The target was the heme-binding domain of human cytochrome b5 domain-containing protein 1: RRYFTPAEVAQHNRPEDLWVSYLGRVYDLTSLAQEYKGNLLLKPIVEVAGQDISHWFDPKTRDIRKH

The binder began as this nanobody, numbered sequentially along its chain: EVQLVESGGGLVQPGGSLRLSCAASGRTDGILIMAWYRQAPGKGRELVAGINIRGDTEYADSVKGRFTISRDNAKNTLYLQMNSLRPEDTAVYYCVAYRLGDPDPDRPVGKLESYWGQGTLVTVSS

Structure prediction before any mutation:
């Protein structure tokens, strides 16, 4: 299994090529971005394109952390 | 491995109200979006309402002002309050969660996965 550096993940930072990292894994969210194109629901994901989102969730309770 | 169970469907007269619930269990971390879809007889599945992790909401034009999506994070439960119901709202309503998938050692980049409930029937008829 290949590991990606933060710099490599950051190259994928647009709706047509959208990656995030979460708990040490990299995820391609491009299909979500296309399904919800122009939708307010996608805005926080587009804002963090190419970044780690592990801090969005409390691993102890699995609750969504407040932003 | 997210399990979604809908409830609250039933028969209601036009102008009435129903509240749908969707209880989530299992791996609920990594859910980015939850939504309600509906499928009327002989028609395709359509998005009714969605909510993201920030609490932003979106609605189909046909339900704006009548339906309200909300989430109770403490109970891991998604709701759809449906007011001013019309016969054209008759459908099976599905809860869906879009979650970051479990790790796959054979794939260097993971995917977002969708998890669907069994559906709950809403019938709006005199």

All structures and outcomes described here were predicted by computation rather than measured.

Trial 1 combined T28D in the binder's CDR1 with P105E in CDR3. Predicted binding was essentially unchanged, so the starting design remained the baseline. Binder position 28 only grazed target R62 with either side chain. The backbone of E105 gained a hydrogen bond to target R2, but binder G101 lost one to target Y27.

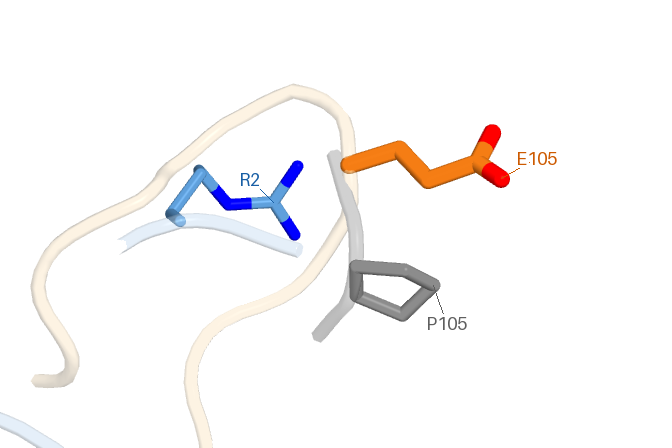
P105E beside target R2, with the old side chain gray, the new one orange and the target blue. Here and below, any dashes link polar atoms that lie close in one sampled model; the discussion ignores those that don't recur across predictions.

Trial 2 paired I31F in CDR1 with R107D in CDR3, and predicted binding stayed about the same. The larger F31, like the isoleucine, scarcely reached target F57 and I64. The backbone of D107 hydrogen-bonded to target R25, while other hydrogen bonds came and went.

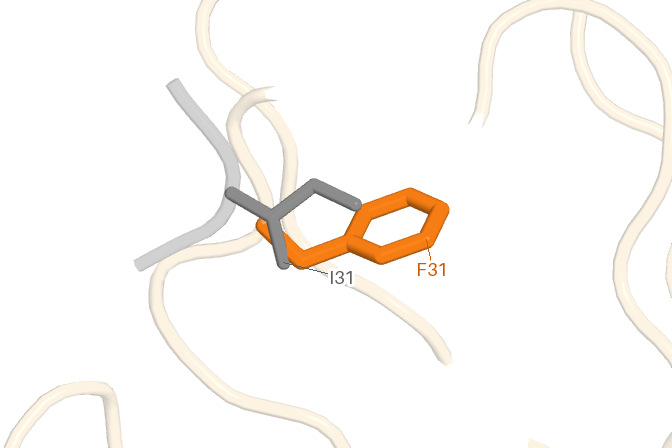
I31F, with no target residue near enough to be drawn.

Trial 3 introduced D29F, G30I and I33E into CDR1, giving a poorer predicted binder. F29 gave up the aspartate's salt bridge to target R62 and hydrogen bond to target Y22, although I30 added packing nearby. E33 put a carboxylate against target L32 and L41, where isoleucine had lain. Either the lost polar contacts or a charge among leucines could have been responsible.

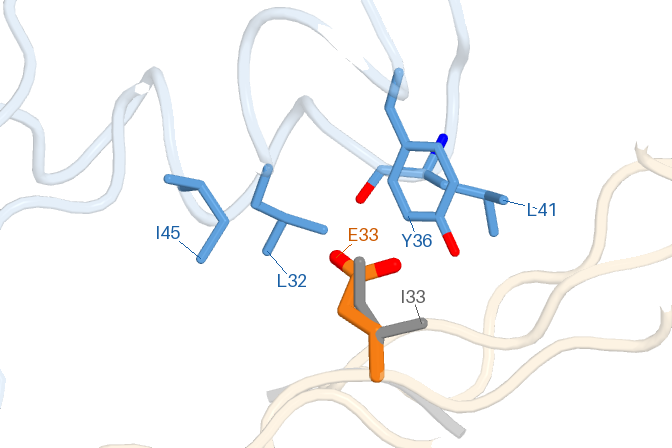
I33E among target L32, Y36, L41 and I45.

Trial 4 made the single CDR3 mutation G110L. Predicted binding improved, and this design became the baseline. Leucine kept the glycine's backbone hydrogen bonds to target V26 and D28 and added packing against target R25 and Y27. Covering the aromatic ring and the arginine's aliphatic stem on this strand probably supplied the gain.

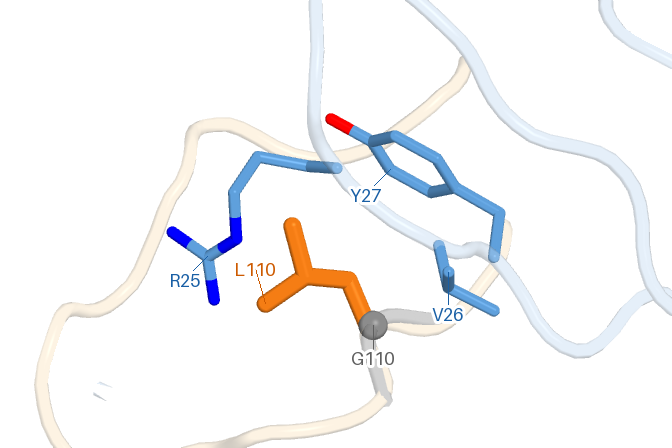
G110L alongside target R25, V26 and Y27.

Trial 5 tested D104Y and K111M in CDR3, with no appreciable effect on predicted binding. Binder position 104 bonded to target R25 through its backbone, which tyrosine could do as well as aspartate. M111, like the lysine, only brushed target Y27 and D28.

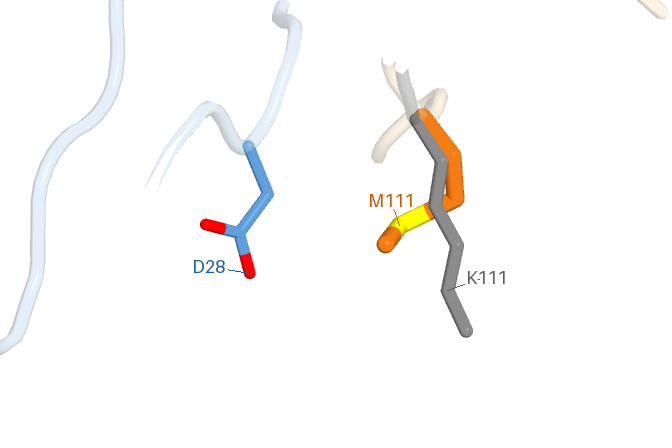
K111M near target D28.

Trial 6 lengthened a CDR1 side chain with D29E and left predicted binding about level. In the baseline model, binder D29 no longer formed its salt bridge and merely skirted target Y22. Glutamate reached far enough to rest against target R62, but the contact brought no evident benefit.

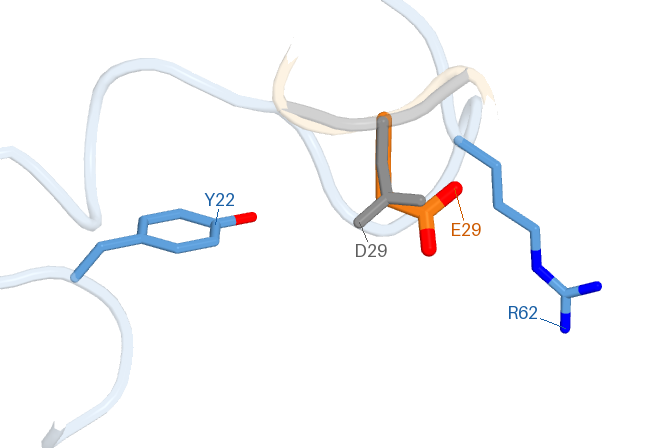
D29E with target Y22 and R62.

Trial 7 combined T28Q, G50V and P108I, one in each CDR. The variant was predicted to bind far more weakly. Q28 leaned on target R62, and I108 kept the proline's contact with target F4. V50 pressed against target L40 and L41, where glycine had made almost no contact, and the nanobody shifted on the target. Crowding by the valine was a plausible cause, though it was not tested alone.

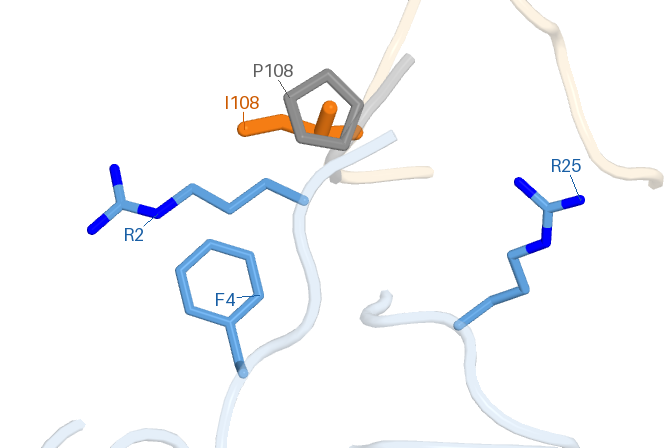
P108I near target R2, F4 and R25.

Trial 8 joined D29S in CDR1 to P108D in CDR3. This slightly better predicted binder became the baseline. S29 made only glancing contacts. D108 preserved the packing on target F4, and also lay against target R2 and hydrogen-bonded to its backbone. An acid may suit this arginine-rich end of the target, but the two mutations' contributions were not separated.

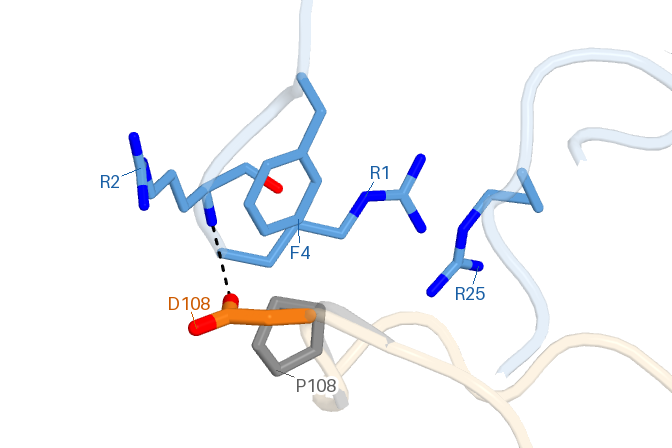
P108D with target R1, R2, F4 and R25.

Trial 9 tried L100I in CDR3, and predicted binding was effectively unchanged. Both isomers lay against target Y22 and Y27, suggesting that these rings accepted either shape of aliphatic side chain.

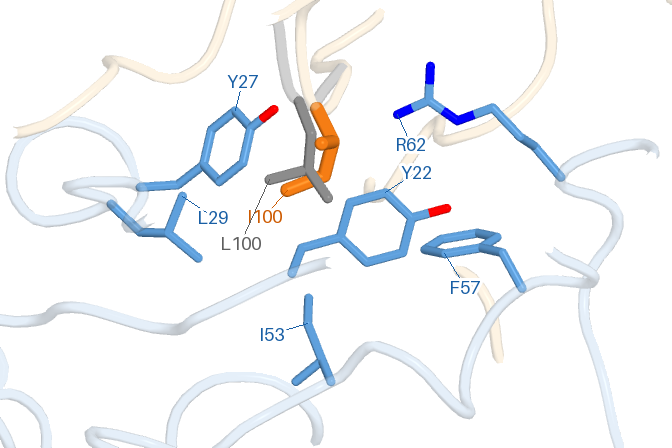
L100I among target Y22, Y27, L29, I53, F57 and R62.

Trial 10 made I53V in CDR2, with R107V and the reversion D108P in CDR3. Predicted binding held steady. V53 kept contact with target W56 and I64 and added target P44, while V107 retained the backbone hydrogen bond to target R25. Proline surrendered the contacts with target R2, so these were either of modest value or offset by other changes.

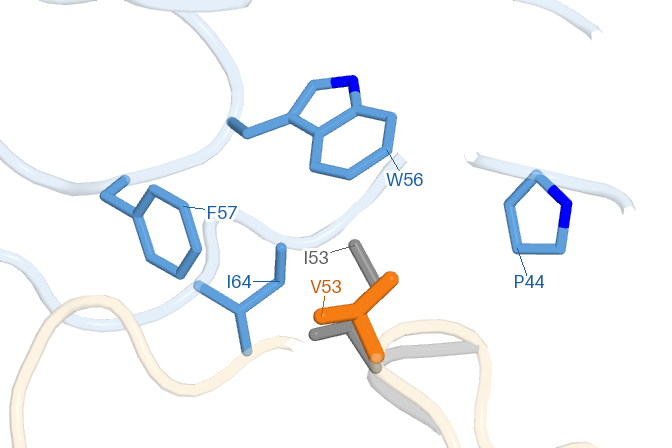
I53V beside target P44, W56, F57 and I64.

Trial 11 brought together A35T in CDR1 and L100H and P105D in CDR3. Predicted binding was sharply reduced. T35 hardly met the target, and the backbone of D105 bonded to target R1 and R25. H100 still lay against target Y22 and Y27, but the nanobody moved, and binder L32 lost target I45, W56 and F57. Placing a more polar residue against the tyrosines may have contributed.

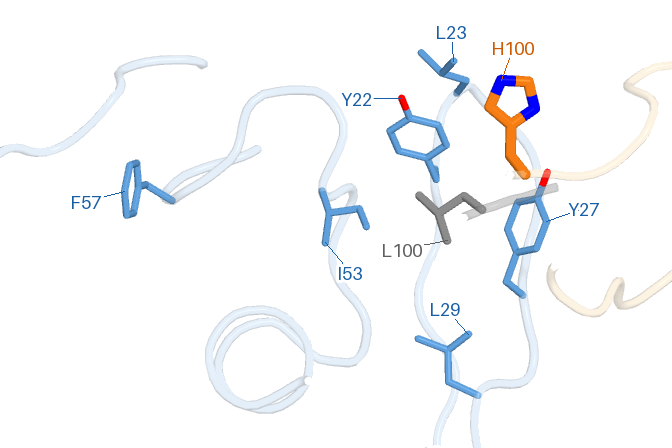
L100H among target Y22, L23, Y27, L29, I53 and F57.

Trial 12 combined N52Y in CDR2 with L110Y and L112N in CDR3, producing a much poorer predicted binder. Y110 kept the leucine's contacts. Y52 extended to target I45 and W56, while binder I33 lost target L32 and L41. N112 retained target L29 but lost target L32. Both the bulk of Y52 and the polarity of N112 could have disturbed this hydrophobic patch.

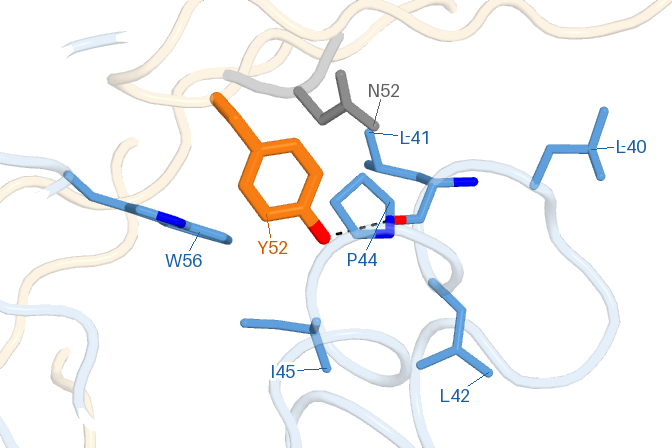
N52Y with target L40, L41, L42, P44, I45 and W56.

Trial 13 introduced I53V and R54E in CDR2 and Y98H in CDR3. The design was predicted to bind slightly more tightly and became the baseline. V53 kept target W56 and exchanged target I64 for P44, F57 and K66. H98 packed as tyrosine had, but hydrogen-bonded to target Y36 instead of E35. E54 replaced a salt bridge to target E47 with an apparently unfavorable pairing of like charges, so the contacts explained the result only in part.

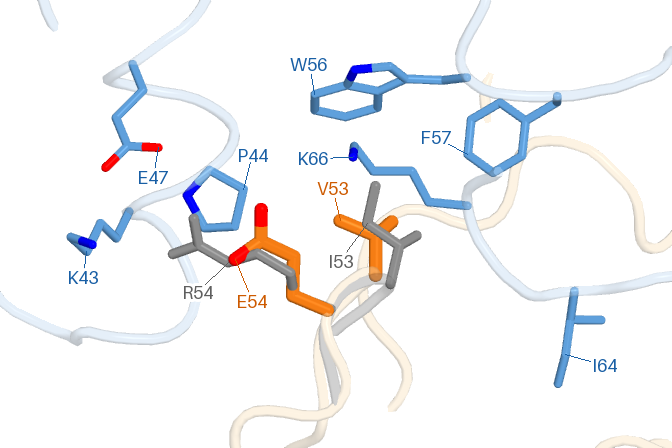
I53V and R54E with target K43, P44, E47, W56, F57, I64 and K66.

Trial 14 tested L32V in CDR1 with G50L and I51D in CDR2, and predicted binding fell steeply. The shorter V32 kept target I45 and F57 but lost target L29, L32 and W56. L50 reached target Y36 and L42, D51 made no lasting contact, and binder I33 and N52 both lost target L41. As in trial 7, replacing binder G50 accompanied a large loss, though again with other mutations present.

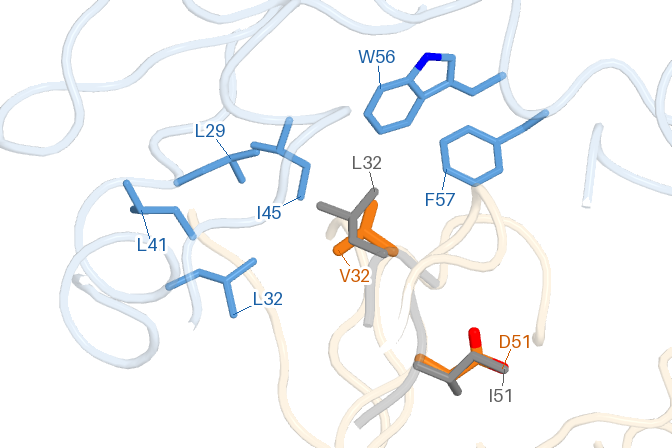
L32V and I51D with target L29, L32, L41, I45, W56 and F57.

Trial 15 made G30L in CDR1, leaving predicted binding much as before. Unlike glycine, leucine packed against target Y22, F57 and R62, and its backbone bonded to that of R62. However, binder L32 lost target I45 and binder V53 lost target F57, so the new contacts may simply have displaced old ones.

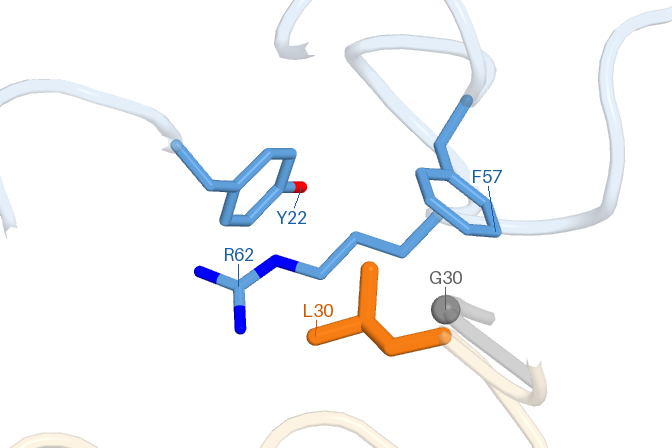
G30L beside target Y22, F57 and R62.

Trial 16 paired L100E with L110R in CDR3. Predicted binding was greatly reduced, and the nanobody could not be placed reliably on the target. In the baseline, L100 had covered target Y22, Y27 and F57, and L110 target R25 and Y27. Charged groups probably suited this largely aromatic surface poorly, although neither mutation could be blamed individually.

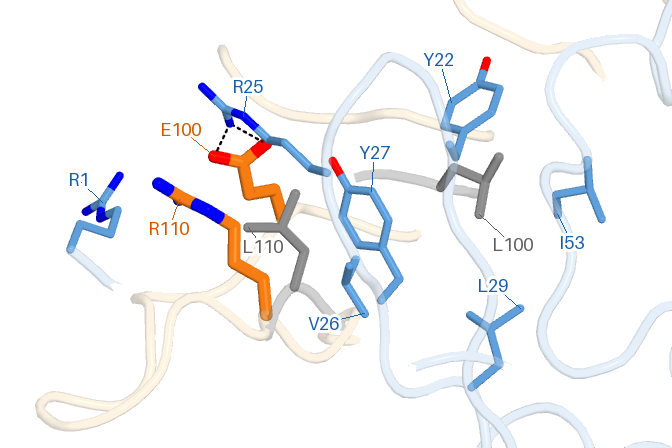
L110R and L100E with target R1, Y22, R25, V26, Y27, L29 and I53.

The best design came from trial 13 and carried D29S, I53V, R54E, Y98H, P108D and G110L. It was a far better predicted binder than the starting nanobody, with a confidently modelled interface.

Its sequence was: EVQLVESGGGLVQPGGSLRLSCAASGRTSGILIMAWYRQAPGKGRELVAGINVEGDTEYADSVKGRFTISRDNAKNTLYLQMNSLRPEDTAVYYCVAHRLGDPDPDRDVLKLESYWGQGTLVTVSS

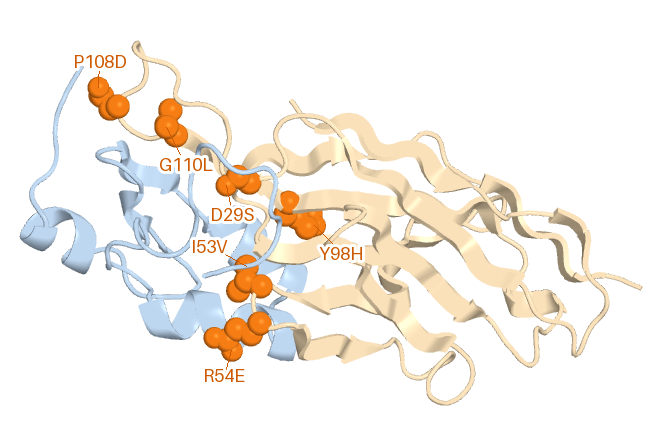
The final complex, with the target pale blue, the binder pale orange and the side chains that differ from the start as orange spheres.

Against this target, the predictions favored a CDR3 whose backbone paired with target V26 and D28, flanked by hydrophobic side chains. Leucine at binder position 110 was the only gain traced to a single mutation. Around it, binder position 100 took leucine or isoleucine against target Y22 and Y27, binder V109 covered target F4 and W19, and binder L112 met target L29 and L32.

In the other loops, the favored designs kept aliphatic residues at binder positions 32, 33 and 53, against target L41, I45, W56 and F57, with binder N52 hydrogen-bonded to the backbone of target L41. Binder D108 and H98 offered further hydrogen bonds, but each arrived with other mutations and only a slight predicted gain.

The predictions disfavored combinations that put polar or charged residues at binder positions 33, 100, 110 or 112, shortened binder L32, or enlarged binder G50 or N52, although none of these changes was isolated. Extra bulk at binder positions 30, 31 and 104 appeared to be tolerated without benefit.